A binder for this Streptomyces anti-anti-sigma factor faced a mixed chemical surface. The site was mostly helical, with leucine and phenylalanine side chains lying among amides, hydroxyls and acids. Covering nonpolar groups is generally favorable, but polar groups that lose their water need new partners, so both had to be accommodated at once.

Target sequence: MIRYRGSGRATVYLEGEIDRTTVPAVRAALAACVANGVTEIDVELAAVGFCDASGLNVFLEVSQHLAASEGELRLHHPAPVVSRLLDLTGTGFLLAEESSGVEQPPAETTQPSSGAA

Starting design, a 79-residue minibinder: GEKEAEDYLKGMSREDIVAFQFQLLGVAENFKRPGDRASKMRIVRLLRLTIAFAKKNGKEASSEDLQEILERADELANS

Predicted complex (target, then binder):
């Protein structure tokens, strides 16, 4: 699900598994954001239980594309297995900063994601 | 780190490790800009750790796959 937030921002809510079979759908969703002029994409991973390196590759591709327009892609609430992959590969720069304001799936208001519930 | 890589791999089958190795090649090939070299080389180093781990634990790719993995890793390291 994609939620466009104005000012060139969108939140993409992913769920389930991100692997070679689902990557085409993930890529299509992120491409739709870019086609709509989005320069800052927030990817919500709270409902994602698994992501392999093919999924990481999609996020990197889009992040690099957005960087050309001074935008960025940020990952929010990765499961422990996803966090381990990001740490292992040195791609933790994709993680949202605490001050970025991560929203819960139905909310449109930004709030900091500090790790406090 | 080398210990973190080993912990990540130790539950994986041969087929899973080989798939991971090819996925890492793809990730590294995405780092095309000169400013991305440190990030690219971190992935190449991780890939080489997986190759060493697989050999140590009897989980190596086929000769053909391993040759491709090593050739692409060398190309990445020299680009």
């Amino acid at each position: 699900m994609i939620r466009y937030r104005g000012s060139g921002r969108a939140t993409v809510y992913l769920e389930g598994e991100i692997d070679r079979t689902t990557v085409p759908a993930v890529r299509a969703a992120l491409a739709a954001c870019v086609a709509n002029g989005v320069t800052e994409i927030d990817v919500e991973l709270a409902a994602v239980g698994f992501c392999d390196a093919s999924g990481l590759n999609v996020f990197l591709e889009v992040s690099q594309h957005l960087a050309a327009s001074e935008g960025e892609l940020r990952l929010h609430h990765p499961a422990p297995v996803v966090s381990r992959l990001l740490d292992l590969t040195g791609t933790g720069f994709l993680l949202a900063e605490e001050s970025s304001g991560v929203e819960q799936p139905p909310a449109e208001t930004t709030q900091p994601s500090s790790g406090a519930a | 780190g080398e210990k973190e890589a080993e912990d990540y791999l130790k539950g994986m089958s041969r087929e899973d490790i080989v798939a991971f190795q090819f996925q890492l090649l793809g990730v590294a090939e995405n780092f095309k800009r000169p400013g991305d070299r440190a990030s690219k080389m971190r992935i190449v180093r991780l890939l080489r750790l997986t190759i060493a781990f697989a050999k140590k634990n009897g989980k190596e790719a086929s000769s053909e796959d391993l040759q491709e993995i090593l050739e692409r890793a060398d190309e990445l390291a020299n680009s």

All structures and outcomes here came from computation rather than experiment.

In the starting model, binder helix 1 placed Tyr8 against target Leu85 and Leu88. Helix 2 supplied Phe20, Gln23, Val27, Asn30 and Phe31, mostly along the target's stretch from Ala53 to Gln64. Helix 3 brought Arg42, Ile43 and Leu46 around target Thr89. Each round made a change to the baseline, meaning the best design up to that point.

## Round 1: R42H

R42H ranked far higher than the starting design and became the baseline. On binder helix 3, Arg42 had hydrogen-bonded to the backbone of target Asp87 while resting against Thr89 and Gly90. His42 kept those two neighbors but bonded to the backbone of target Leu88, and binder Asn30 gained contact with target Leu60. A compact ring may have suited this helix end better than a long, flexible, charged chain.

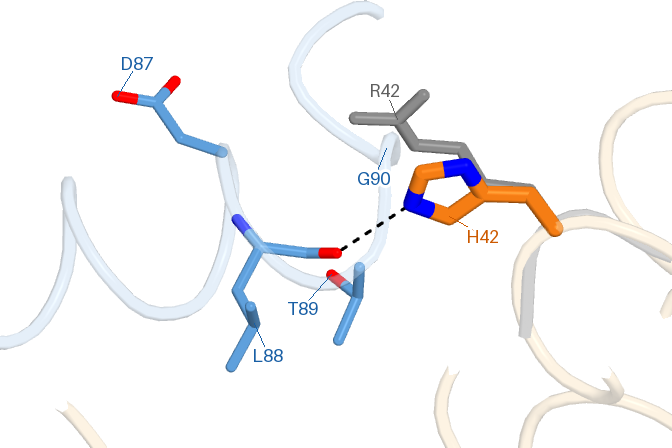
R42H beside target Asp87, Leu88, Thr89 and Gly90, with the old side chain gray, the new one orange and target residues blue. Dashes in these pictures mark polar contacts in a single prediction; the text goes by what most predictions agree on, which may be fewer bonds.

## Round 2: G26D

G26D left the ranking about level and was not kept. Gly26, on binder helix 2, only grazed target Asn57, and aspartate did likewise. The backbone of binder Val27 gained a hydrogen bond to that asparagine, but the new carboxylate apparently found little to do.

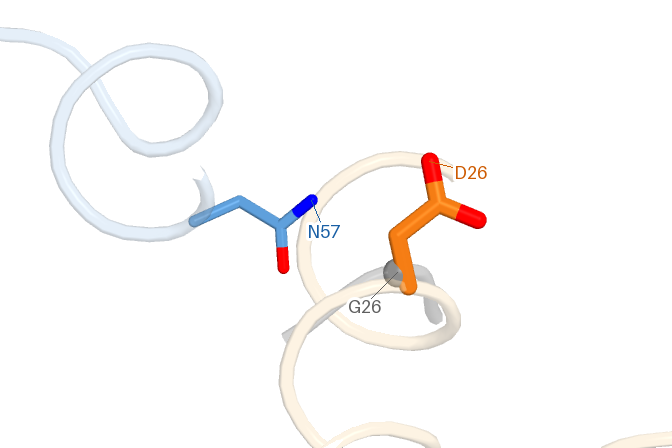
G26D shown with target Asn57.

## Round 3: F31Y

With F31Y, the design ranked lower. Phe31 on binder helix 2 had lain against target Leu60 and Phe93, whereas tyrosine retained only Leu60. Its hydroxyl probably fitted poorly in this nonpolar patch, and a new contact between binder Gln23 and target Asp52 did not compensate.

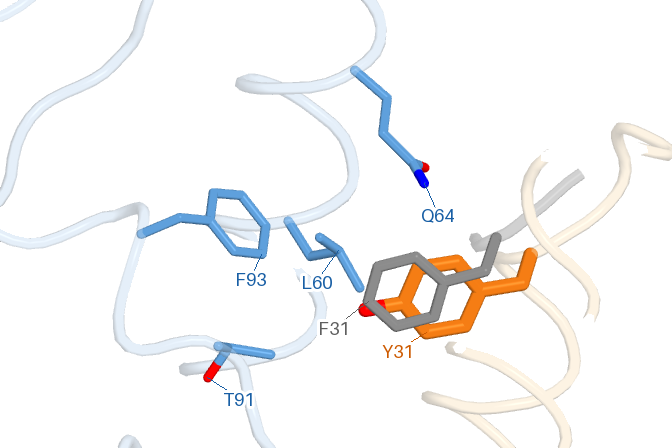
F31Y among target Leu60, Gln64, Thr91 and Phe93.

## Round 4: I43Y

I43Y ranked far lower than the baseline. Ile43 on binder helix 3 had sat against target Thr89, but the variant could not be placed reliably on the target. The large aromatic ring may have lacked room, although no dependable structure was available to show this.

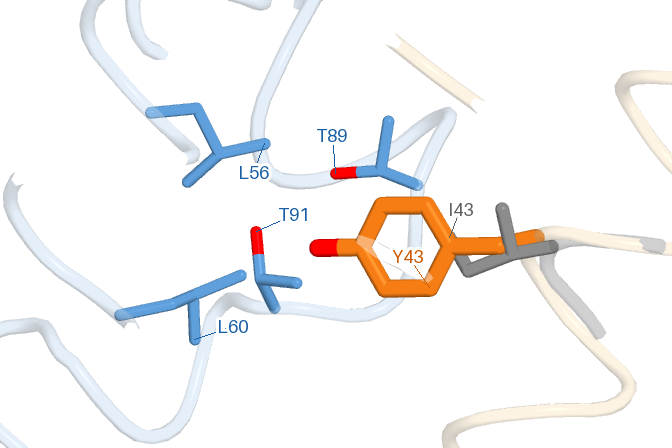
The I43Y variant laid onto the earlier pose, with target Leu56, Leu60, Thr89 and Thr91.

## Round 5: V27I

The change V27I lowered the ranking. Val27 on binder helix 2 had touched target Leu56, Asn57 and Leu60, while isoleucine exchanged Leu60 for Ala53. Both side chains are nonpolar and branch next to the backbone, so the extra carbon seemed to shift a fit that was already snug.

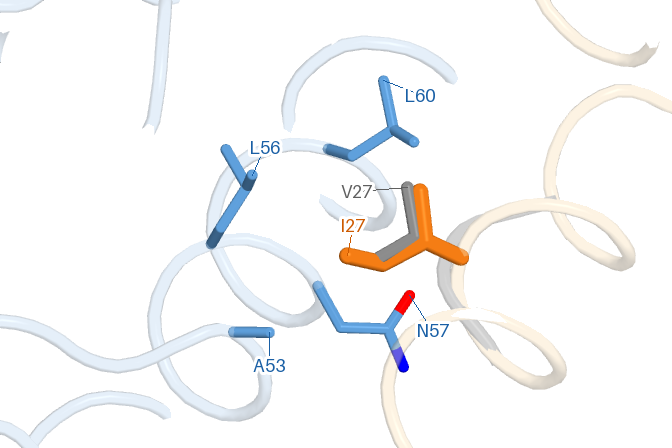
V27I with target Ala53, Leu56, Asn57 and Leu60.

## Round 6: L46V

L46V sent the design far lower in rank. From binder helix 3, Leu46 had spanned target Leu88 and Thr89, but valine reached only Leu88. Binder Asn30 also lost contact with target Leu60. The shorter side chain probably left part of the surface poorly covered.

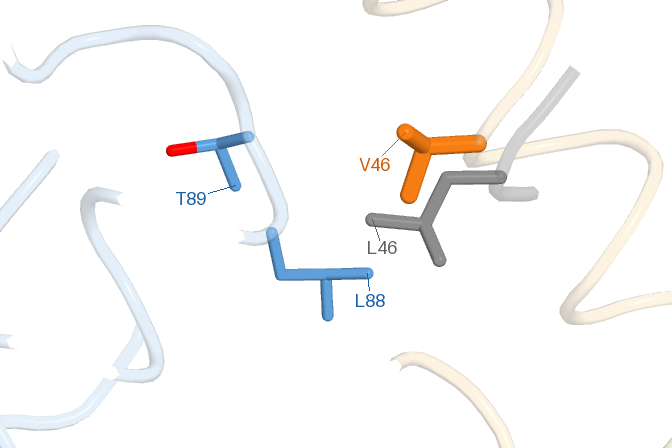
L46V next to target Leu88 and Thr89.

## Round 7: Y8F

The Y8F variant ranked far lower. On binder helix 1, either ring lay against target Leu85 and Leu88, although elsewhere binder Asn30 lost contact with target Glu61. The result suggested that the tyrosine hydroxyl mattered, but the contacts did not explain why.

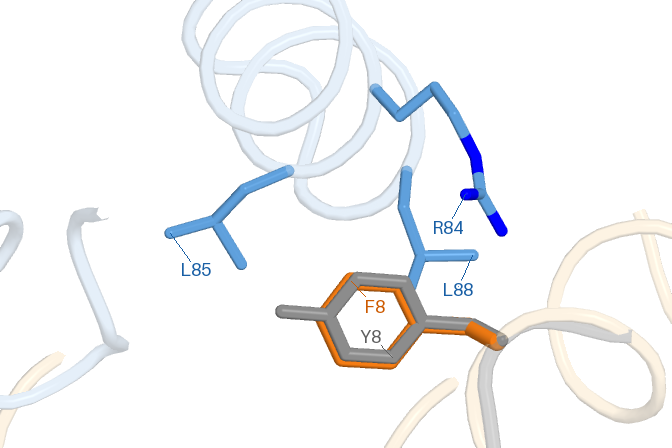
Y8F alongside target Arg84, Leu85 and Leu88.

## Round 8: F31L

F31L ranked far lower than the baseline. Where binder Phe31 had pressed against target Leu60 and Phe93, leucine merely brushed them and Gln64. Binder Asn30 also lost its contacts with target Leu60 and Glu61. Taken with F31Y, this suggested a need for both the reach of an aromatic ring and a nonpolar tip.

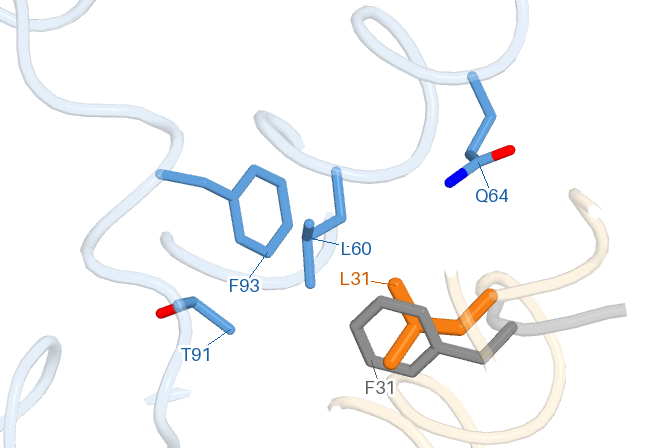
F31L among target Leu60, Gln64, Thr91 and Phe93.

## Round 9: Q23N

A lower ranking followed Q23N. Gln23 on binder helix 2 had touched target Ala53 and Ser54 and hydrogen-bonded to the Ala53 backbone. Asparagine stayed against both residues but lost that bond, while its own backbone bonded to target Asn57. With one methylene fewer, the amide probably fell short of its former partner.

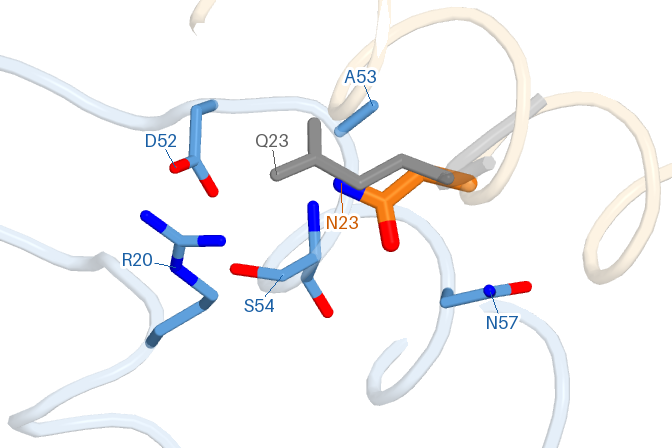
Q23N with target Arg20, Asp52, Ala53, Ser54 and Asn57.

## Round 10: I43L

I43L ranked lower. Leucine met target Thr89 just as binder Ile43 had, but binder Val27 lost contact with target Leu60. Because leucine and isoleucine are isomers, shape was the likely issue: moving the branch point may have altered how the neighboring helix sat.

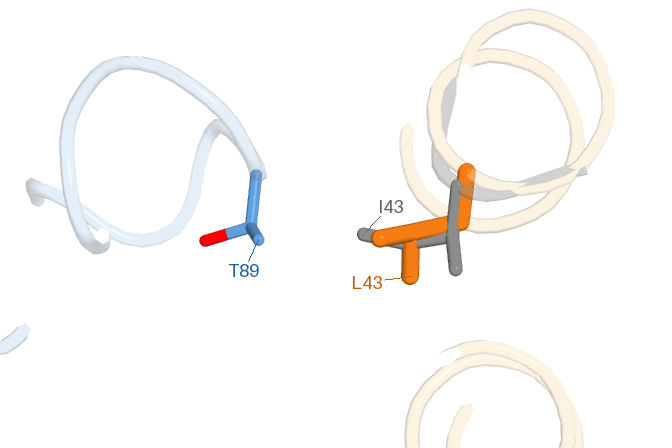
I43L beside target Thr89.

## Round 11: E4A

With E4A, the ranking was essentially unchanged, and the baseline kept glutamate. On binder helix 1, Glu4 and Ala4 each made only glancing contact with target Leu88. Glu4 had been near the like-charged target Asp87 in the starting model, but removing the charge alone brought no evident benefit.

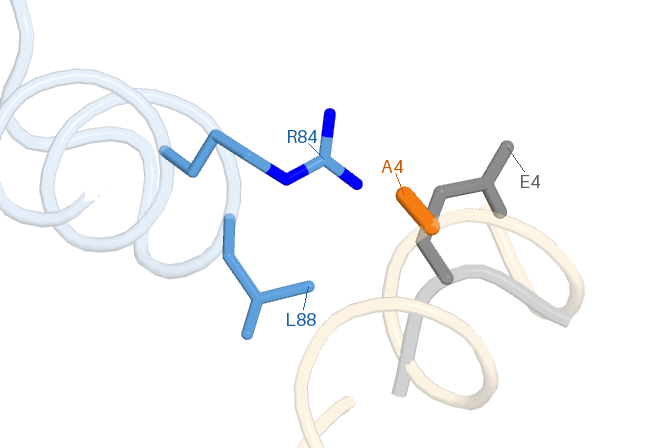
E4A shown with target Arg84 and Leu88.

## Round 12: H42Y

H42Y ranked far lower. Like binder His42, tyrosine hydrogen-bonded to the backbone of target Leu88 and touched Thr89 and Gly90, so the contacts did not account for the drop. Since histidine outranked both arginine and tyrosine, its smaller size may have mattered more than simply having a backbone hydrogen bond.

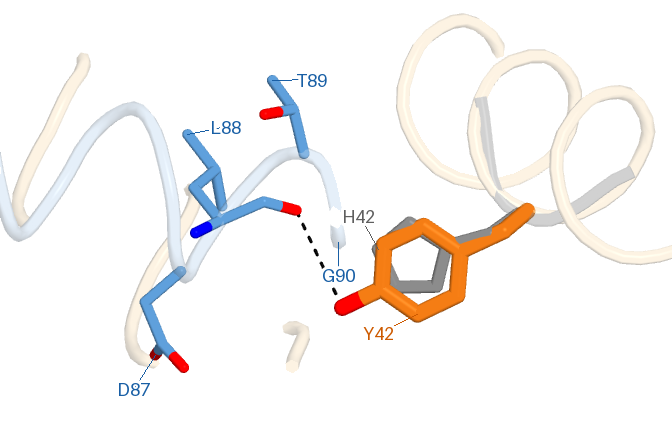
H42Y beside target Asp87, Leu88, Thr89 and Gly90.

## Round 13: Q23Y

The design carrying Q23Y ranked far lower. Binder Gln23 had fitted against target Ala53 and Ser54, bonding to the Ala53 backbone, but the variant gave no trustworthy arrangement of the complex. A rigid, bulky ring was plausibly hard to accommodate so near the target's main chain.

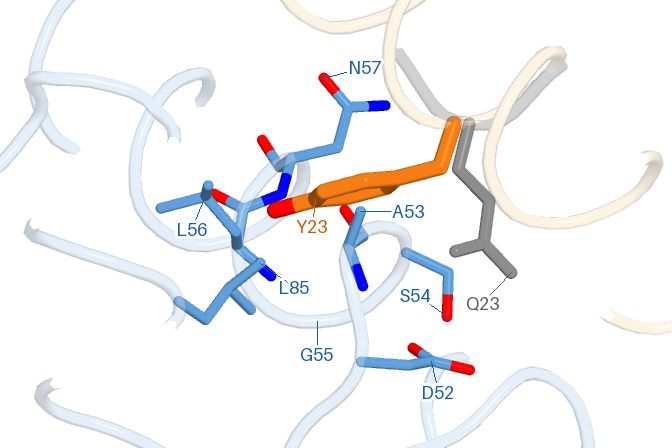
The Q23Y variant laid onto the earlier pose, with target Asp52 through Asn57 and Leu85.

## Round 14: Y8L

Y8L came out far lower in the ranking. Binder Tyr8 had covered target Leu85 and Leu88, and with leucine in its place the binder's position became uncertain. As phenylalanine had also ranked far lower, nonpolar character alone seemed insufficient here.

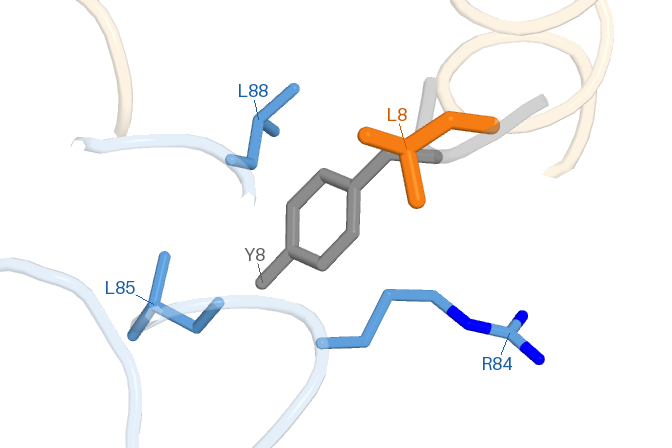
The Y8L variant laid onto the earlier pose, with target Arg84, Leu85 and Leu88.

## Round 15: P34H

P34H ranked higher, making R42H+P34H the baseline. Pro34 on binder helix 2 had made no consistent contact with the target, whereas histidine lay against target Gln64 and hydrogen-bonded to it. Binder Phe31 gained contact with target Thr91, while binder Asn30 lost contact with target Glu61. Pairing with the glutamine amide probably helped, though removing proline may also have eased the helix.

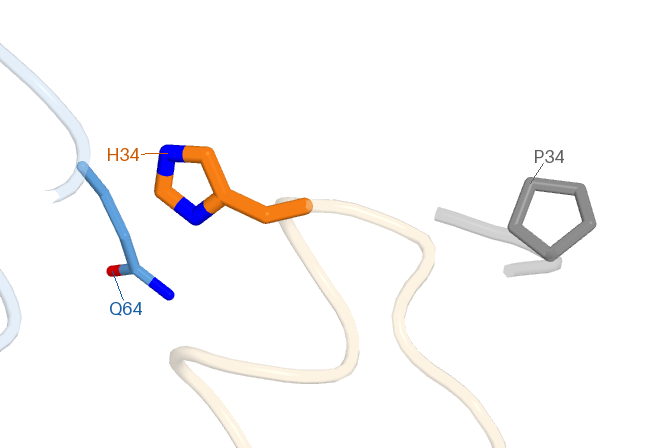
P34H near target Gln64, with the old binder laid onto the new pose.

## Round 16: Q23I

Against the new baseline, Q23I ranked far lower. In that baseline, binder Gln23 hydrogen-bonded to target Asp52 and to the backbones of Ala53 and Ser54. Isoleucine touched target Ala53, Ser54 and Asn57 but made none of those bonds, and binder Asn30 lost its hydrogen bond to Asn57. Covering polar groups without offering them partners was the likely cost.

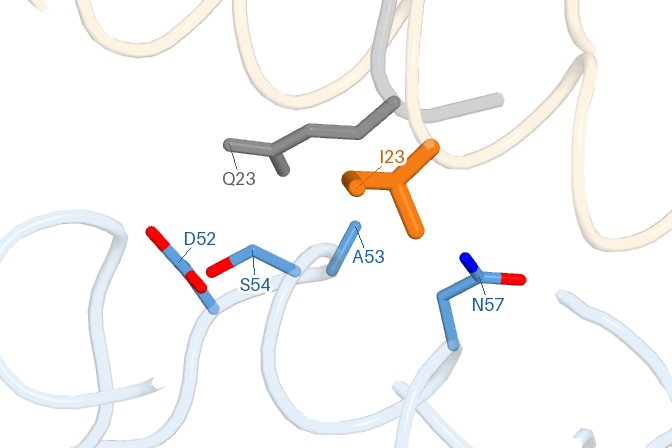
Q23I with target Asp52, Ala53, Ser54 and Asn57.

## Round 17: A5L

A5L ranked about even with the baseline and was not carried forward. Ala5 on binder helix 1 had scarcely reached target Leu88, and leucine made fuller contact. That may have added little because binder Tyr8 and Leu46 already lay against the same residue.

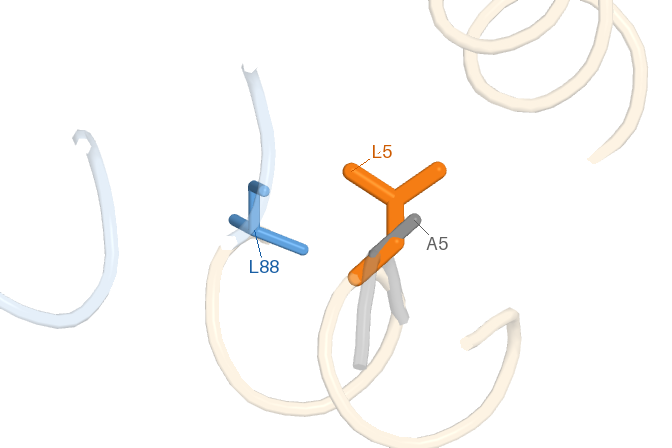
A5L next to target Leu88.

## Round 18: E4M

E4M ranked higher and was kept. Binder Glu4 had only skimmed target Leu88, while methionine settled against both Asp87 and Leu88. Alanine had removed the charge without benefit, so the gain probably depended on a long, flexible, uncharged side chain reaching the surface.

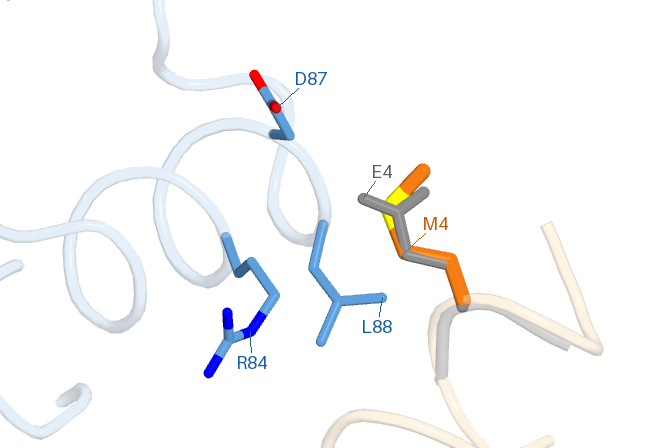
E4M alongside target Arg84, Asp87 and Leu88.

## The resulting design

The best design was R42H+P34H+E4M. It ranked far higher than the start, and its interface was predicted with confidence.

Final sequence: GEKMAEDYLKGMSREDIVAFQFQLLGVAENFKRHGDRASKMHIVRLLRLTIAFAKKNGKEASSEDLQEILERADELANS

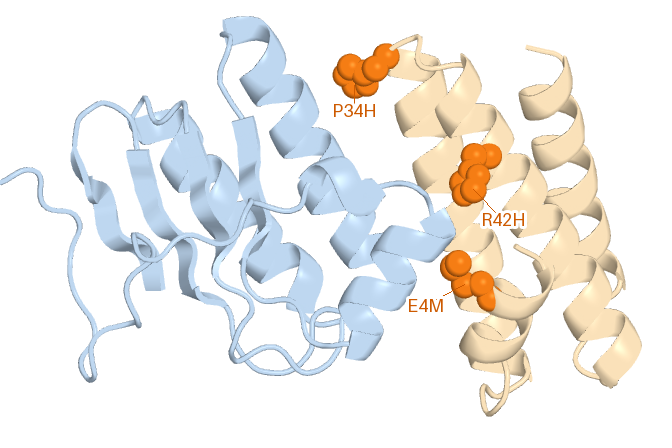
The final complex, with the target pale blue, the binder pale orange and the side chains changed by R42H+P34H+E4M as orange spheres.

## What the predictions favored

The predictions favored closely fitted side chains over the target's nonpolar surfaces. Binder Tyr8 covered target Leu85 and Leu88, binder Phe31 met target Leu60 and Thr91, and binder Ile43 and Leu46 flanked target Thr89. Valine was preferred to isoleucine at binder position 27, and methionine at position 4 extended the coverage to target Asp87 and Leu88. Binder Phe20 lay against target Ala53 and Leu85 but was never varied.

At the polar sites, they favored hydrogen-bonding side chains of suitable reach: binder Gln23 for target Asp52 and the adjoining backbone, binder His34 for target Gln64, and the compact binder His42 for the backbone of target Leu88. Binder Asn30, also untested, bonded to target Asn57 and Gln64.

By these predictions, the binder changes to avoid were tyrosine at positions 23, 31, 42 or 43, a shorter side chain at 23, 31 or 46, a nonpolar residue at 23, altered branching at 43, and phenylalanine or leucine at 8. Even chemically conservative substitutions often ranked lower, so length and shape appeared to matter as much as polarity.